User: The target is methylated-DNA--protein-cysteine methyltransferase.

Target sequence: MLYKSKYASPLGNLLILADNSSVLGLWFEDQKYYGASYSLEEAVYQENRVIKKVKEWLSDYFDGRKPAKEHLSLAPKVTDFRQKVLSILQTVPYGQTITYQQILDKLKENYGENVGSARAVGGAVGHNPISIIIPCHRVIGSDGSLTGYAGGIERKLKLLTLEDIR

Starting nanobody, numbered sequentially along the chain: EVQLVESGGGLVQPGGSLRLSCTTSTSLSDFVYVGWYRQAPGKQRELVASIIMEDYTRYADSMKGRFTISRDNARNTVFLEMNNLTTEDTAVYYCNAYTRRGVGQRDDYWGQGTQVTVSS

Computed backbone of the complex, before any changes:
Amino acid sequence: MLYKSKYASPLGNLLILADNSSVLGLWFEDQKYYGASYSLEEAVYQENRVIKKVKEWLSDYFDGRKPAKEHLSLAPKVTDFRQKVLSILQTVPYGQTITYQQILDKLKENYGENVGSARAVGGAVGHNPISIIIPCHRVIGSDGSLTGYAGGIERKLKLLTLEDIR
Amino acid sequence: EVQLVESGGGLVQPGGSLRLSCTTSTSLSDFVYVGWYRQAPGKQRELVASIIMEDYTRYADSMKGRFTISRDNARNTVFLEMNNLTTEDTAVYYCNAYTRRGVGQRDDYWGQGTQVTVSS
């Protein structure tokens, strides 16, 4: 059984998708790749225990409290390669950034020189199904440029600015 | 050079109100962040309120419902409306703003501060 629920954030409405144990998706309603490969009409509008925890996490996050994600089980439905990229993203601390090249370098250290390409890393980052909690907004170009974000560059700048407030 | 100038501080009785202003020497819309901080004697500087971009406002928990941050782009001014003040609000209040030329690069600007004293 899949459950979905809306969350009104300062940056726009989010949709949360979960099963009985894990977060499956978190999307801004107008972002690219909304819903990923899921048939969202098959999910029921209902808060379960997972969704309640996500809403608490989001409330803390948007209040600037740096919530720990260890209380959330994440199960993104992505390829093995993309899972490797998302796992590296999850190591990027609040208020810090990583470049696409640094992600690729870490992949090569862990899996060998033929593991992927910068273009493939970009695809994995852009198709992240769990926005904010898996911090694809923390990925930047080597020159410091924002490059892109499935939720739009304005949201990316707001998220990064929030995380840089002292 | 960008300058931030605070005004509106002073002495006020408990339960009173003050409105602080921060005027920027350049267009207020050039900043991705504007905020108010305060520092009481012997304490670390703390966030009071901020605006990210044009419309994402945030408040420290103890200031919610009492303080309101706003901006007037035409006057290049950021305001802090403070109501129901207590002696614990006595501090120097600082305006802070920054631009971002790229992620991880910012020009950070501070005003000189304005004193707020709450006493009977």

Expert: All structures and binding effects described here are computed predictions, not measurements.

User: What does a first trial with S50Q, I52Q and D55Q do?

Expert: Predicted affinity is far lower, with no reliable binding pose. In the binder's CDR2, Ser50 grazes target Ile165, Ile52 rests against target Lys158, Thr161, Leu162 and Ile165, and Asp55 forms a salt bridge with Lys158. Glutamines would put polar groups on that largely hydrophobic patch and remove the charge pair, though their effects can't be separated.

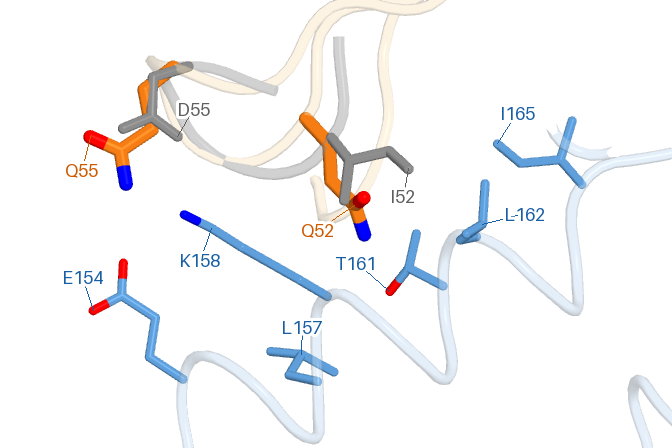
I52Q and D55Q laid onto the parent's pose near target Lys158 and Leu162, with old side chains gray, new ones orange and target residues blue. Dashes in these pictures mark polar contacts in a single prediction; a bond that most other predictions lack is treated as absent in the text.

User: What about Y33R, I52W and Y56W?

Expert: They are expected to hurt badly, and the model cannot place the binder with confidence. The parent's Tyr33 covers target Thr161 and Ile165, while its Tyr56 contacts target Pro10, Leu11 and Leu162 and hydrogen-bonds to the Phe62 backbone. Arginine adds charge, and the tryptophans may be too bulky.

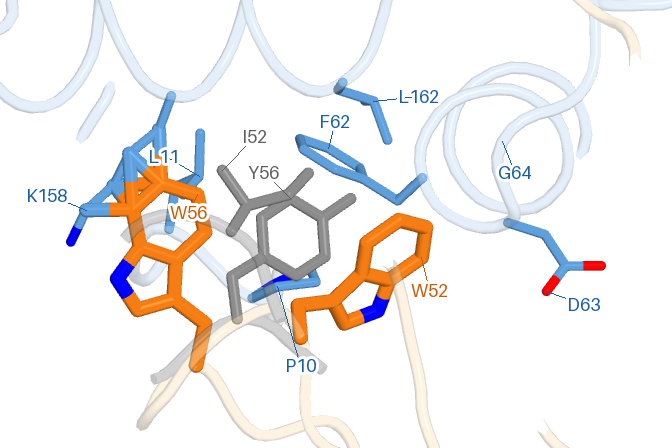
Y56W and I52W near target Pro10, Phe62 and Leu162.

User: And R100K with R106V, in CDR3?

Expert: Predicted affinity drops sharply, leaving no dependable pose. Both binder arginines form salt bridges with target Asp164, and Arg106 also hydrogen-bonds to its backbone. Lysine keeps the charge at 100, but valine can make neither interaction at 106, which may be the greater loss.

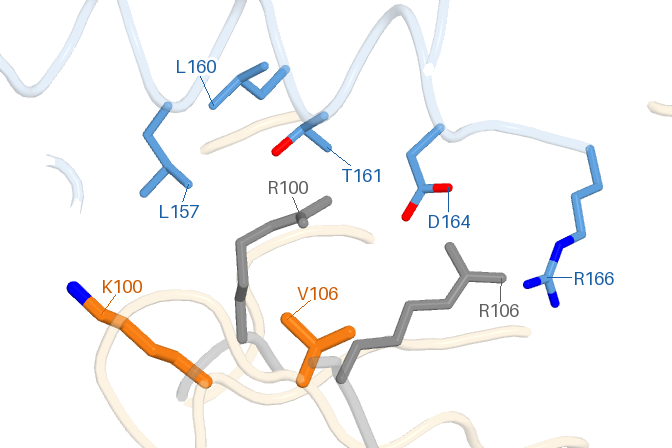
R100K and R106V laid onto the parent's pose near target Asp164.

User: How do R58S, V103L and D108Y fare?

Expert: This trio is expected to hurt greatly, and its placement is uncertain. Binder Arg58 hydrogen-bonds to the backbone of target Asp63, binder Val103 nestles against target Ile140, Leu146 and Leu160, and binder Asp108 pairs with target Arg166. Serine probably falls short, leucine may crowd its site, and tyrosine lacks the negative charge.

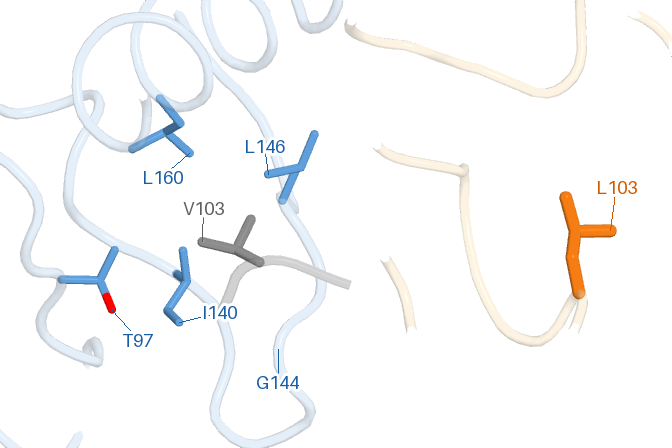
V103L laid onto the parent's pose near target Ile140, Leu146 and Leu160.

User: What happens with Y56M and G102T?

Expert: Predicted affinity is about the same, so the parent sequence stays. Binder Met56 gives up the hydrogen bond but keeps tyrosine's hydrophobic contacts and also lies against target Phe62 and Lys158. Binder Thr102 settles onto target Gly144, which glycine only brushed. Both swaps may be neutral, or they may cancel.

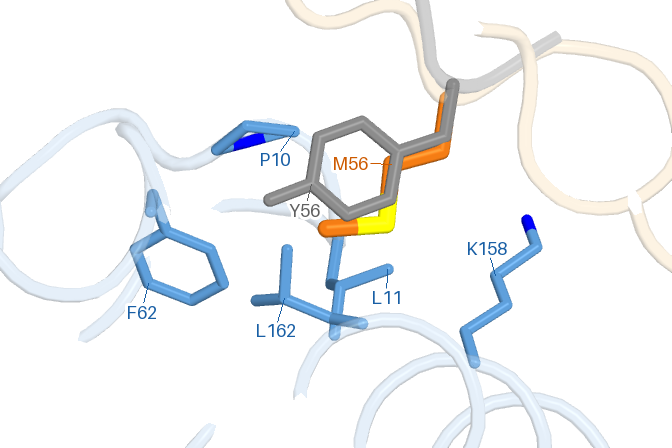
Y56M near target Pro10, Leu11, Phe62 and Leu162.

User: What do I52K, R58L and V103A do?

Expert: Predicted affinity is much lower, without a credible pose. Binder Lys52 would bring a positive charge close to target Lys158, leucine cannot supply Arg58's side-chain hydrogen bond, and alanine offers less hydrophobic surface than Val103. Any of these could contribute.

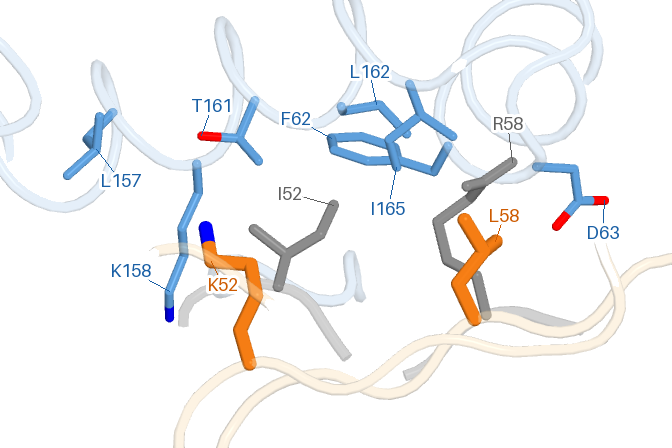
I52K and R58L laid onto the parent's pose near target Asp63, Lys158 and Leu162.

User: And Y98F together with G102T?

Expert: The pair is expected to help, and it becomes the parent sequence. Binder Tyr98 only skims target Thr161, Asp164 and Ile165, whereas Phe98 sits against Thr161, perhaps more easily without the hydroxyl. Binder Thr102 again meets target Gly144, though binder Val103 loses contact with target Leu160. Neither swap appears alone, so the credit is shared.

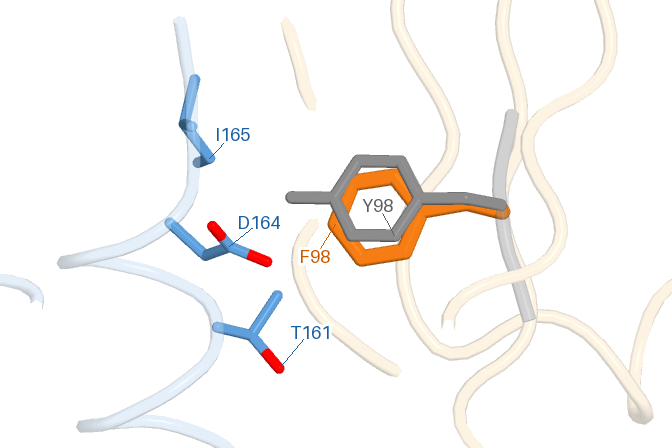
Y98F near target Thr161, Asp164 and Ile165.

User: From there, what about Y56L and F98N?

Expert: Predicted affinity is lower, so neither is kept. Binder Leu56 holds on to target Pro10 and Leu11 but loses Phe62, Leu162 and the hydrogen bond. Binder Asn98 makes no lasting contact, and binder Arg106 loses its bond to the target Asp164 backbone. New contacts, from binder Leu47 to target Ile165 and binder Arg58 to target Gly64, apparently don't compensate.

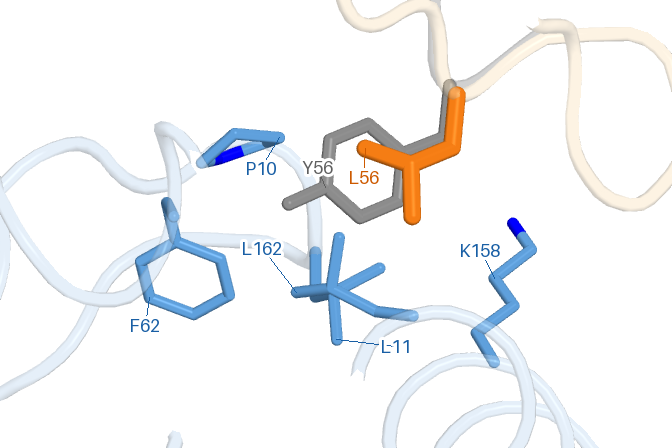
Y56L near target Pro10, Leu11, Phe62 and Leu162.

User: How about I52G, D55E and T102D?

Expert: A large loss is predicted, and no convincing pose emerges. Glycine removes the binder side chain that spans target Lys158, Thr161, Leu162 and Ile165. Glutamate keeps the charge at 55 but changes its reach, and aspartate puts a charge beside target Gly144. The missing isoleucine is a plausible but unisolated cause.

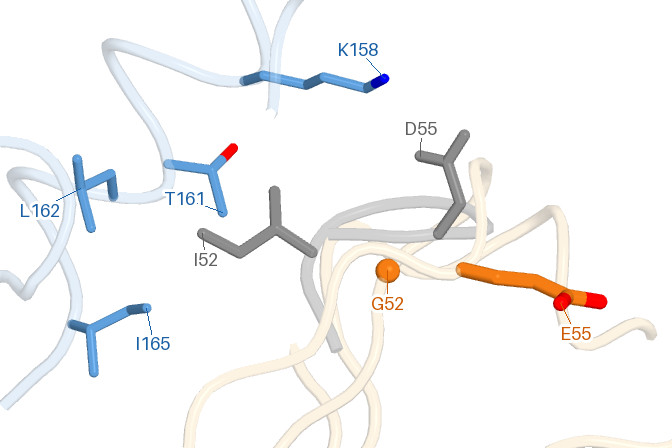
I52G and D55E laid onto the parent's pose near target Lys158 and Leu162.

User: What comes of V32Y, Y56G and T102S?

Expert: These are expected to hurt severely, with no trustworthy pose. Binder Val32, in CDR1, touches target Leu157, where tyrosine may not fit. Glycine strips away binder Tyr56's ring and hydroxyl, and serine trims the threonine that meets target Gly144.

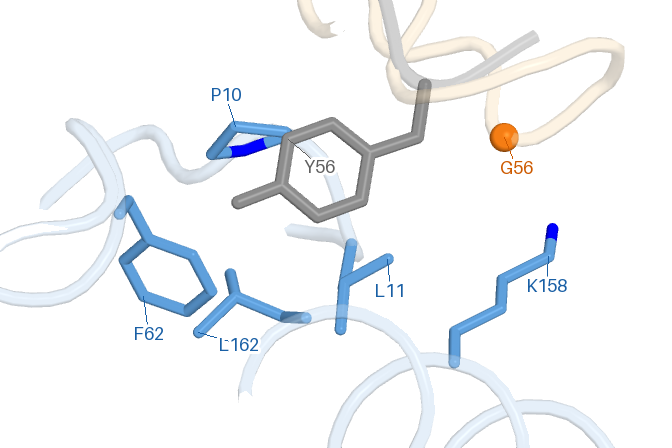
Y56G near target Pro10, Leu11 and Phe62.

User: And R58K with R106K?

Expert: Predicted affinity falls steeply, and the pose is unresolved. Both swaps preserve charge, so charge alone seems insufficient. Arginine's longer reach and flat, hydrogen-bonding guanidinium group may matter at the backbone of target Asp63, at target Asp164, or at both.

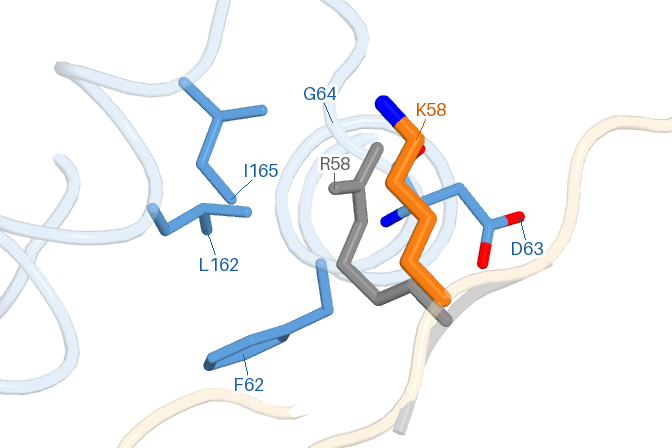
R58K laid onto the parent's pose near target Asp63 and Leu162.

User: What do S50R and D55E give?

Expert: They give a far lower predicted affinity and no settled pose. Binder Ser50 hardly reaches target Ile165, but there may be no room for a long, charged arginine. Glutamate could in principle still pair with target Lys158, although its role here can't be separated.

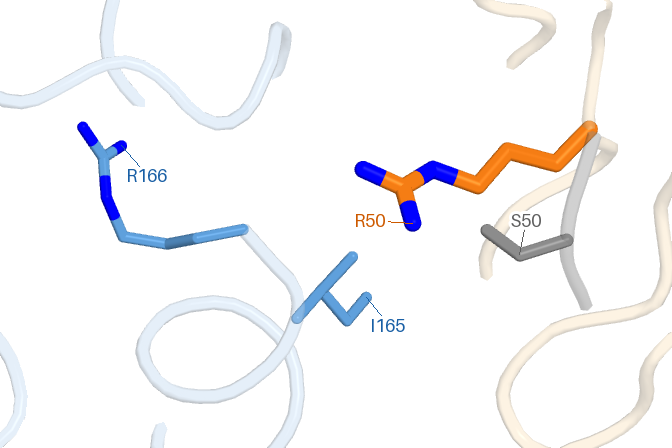
S50R near target Ile165 and Arg166.

User: What about T57L, R100M and G104Y?

Expert: Predicted affinity is higher, and all three enter the parent sequence. Binder Tyr104 lies across target Ile140, Asp143 and Gly144, where glycine made no stable contact. Binder Met100 trades a salt bridge with target Asp164 for packing against it, and binder Val32 gains target Thr161. Binder position 57 has no persistent contact before or after. The added aromatic surface is a likely contributor, but it isn't tested alone.

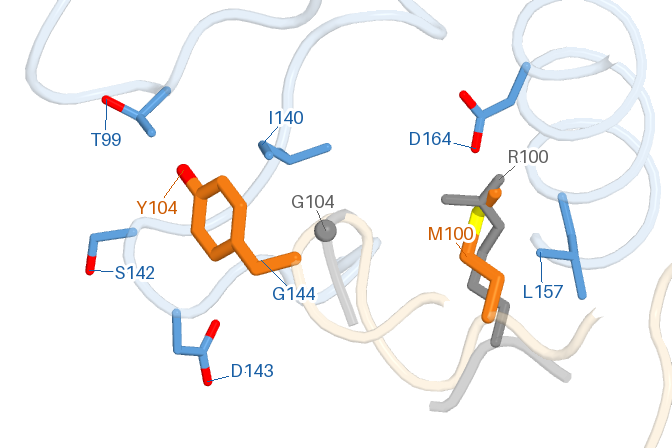
R100M and G104Y near target Ile140, Asp143, Gly144 and Asp164.

User: How do V32T and M53G compare?

Expert: Predicted affinity is essentially unchanged, and the parent sequence stands. Binder Thr32 keeps target Leu157 but loses Thr161. Binder Met53 covers target Glu154, Leu157 and Lys158, while glycine only grazes Lys158, and binder Asp55 loses its salt bridge. Binder Met100 picks up target Leu157, which may partly compensate.

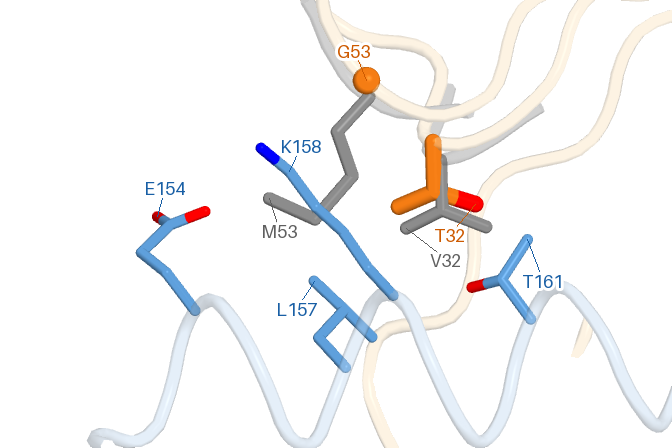
V32T and M53G near target Glu154, Leu157, Lys158 and Thr161.

User: And D30S with M53G?

Expert: These are expected to make little difference and aren't carried forward. Binder position 30 makes no regular contact either way. Gly53 again sheds the methionine's packing, the salt bridge to target Lys158 goes, and binder Met100 reaches target Leu157. Binder Arg106 also stops packing against target Asp164. The contacts don't fully explain why this costs so little.

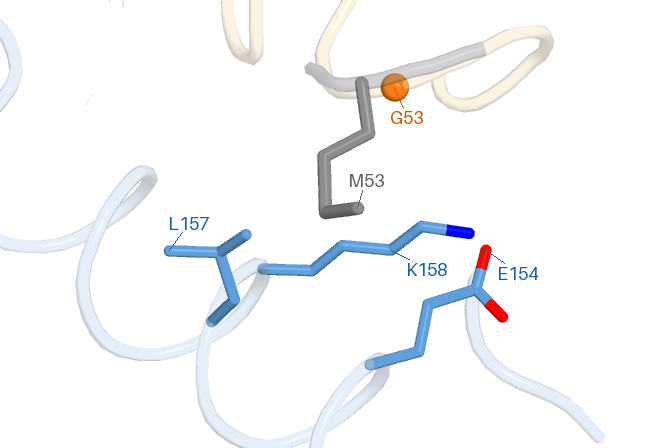
M53G near target Glu154, Leu157 and Lys158.

User: Which design is best overall?

Expert: It is the one carrying T57L, Y98F, R100M, G102T and G104Y. Its predicted affinity is far higher than the starting nanobody's, and its modelled interface is moderately confident.

Final sequence: EVQLVESGGGLVQPGGSLRLSCTTSTSLSDFVYVGWYRQAPGKQRELVASIIMEDYLRYADSMKGRFTISRDNARNTVFLEMNNLTTEDTAVYYCNAFTMRTVYQRDDYWGQGTQVTVSS

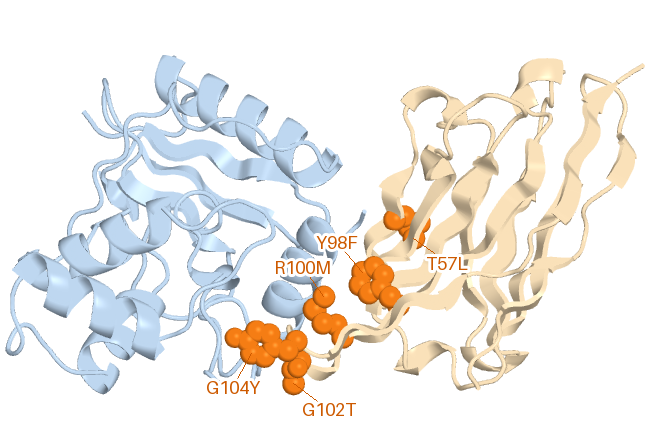
The final complex, with the target pale blue, the binder pale orange and the changed side chains as orange spheres.

User: What does this target want from a binder?

Expert: The predictions favor hydrophobic cover over the target helix around Leu157, Thr161 and Leu162, and over nearby Ile165, supplied by binder Val32, Tyr33, Ile52 and Phe98. At binder position 56 they favor a large side chain against target Pro10, Leu11 and Phe62, either tyrosine or possibly methionine. Binder Thr102, Val103 and Tyr104 together cover the target loop from Ile140 to Gly144, with a backbone hydrogen bond from Val103 to Gly144.

They also favor arginine at binder positions 58 and 106, bonding to target Asp63 and Asp164, while binder Asp61 pairs with target Arg65. Binder position 100 needs no charge, and Met53 and the Asp55 salt bridge appear dispensable.

The swaps to avoid are polar, charged, very bulky or missing side chains at 52, large ones at 50, glycine at 56, and replacements for Arg58 or Arg106. Every trial changes several residues at once, so these lessons about single positions remain inferences.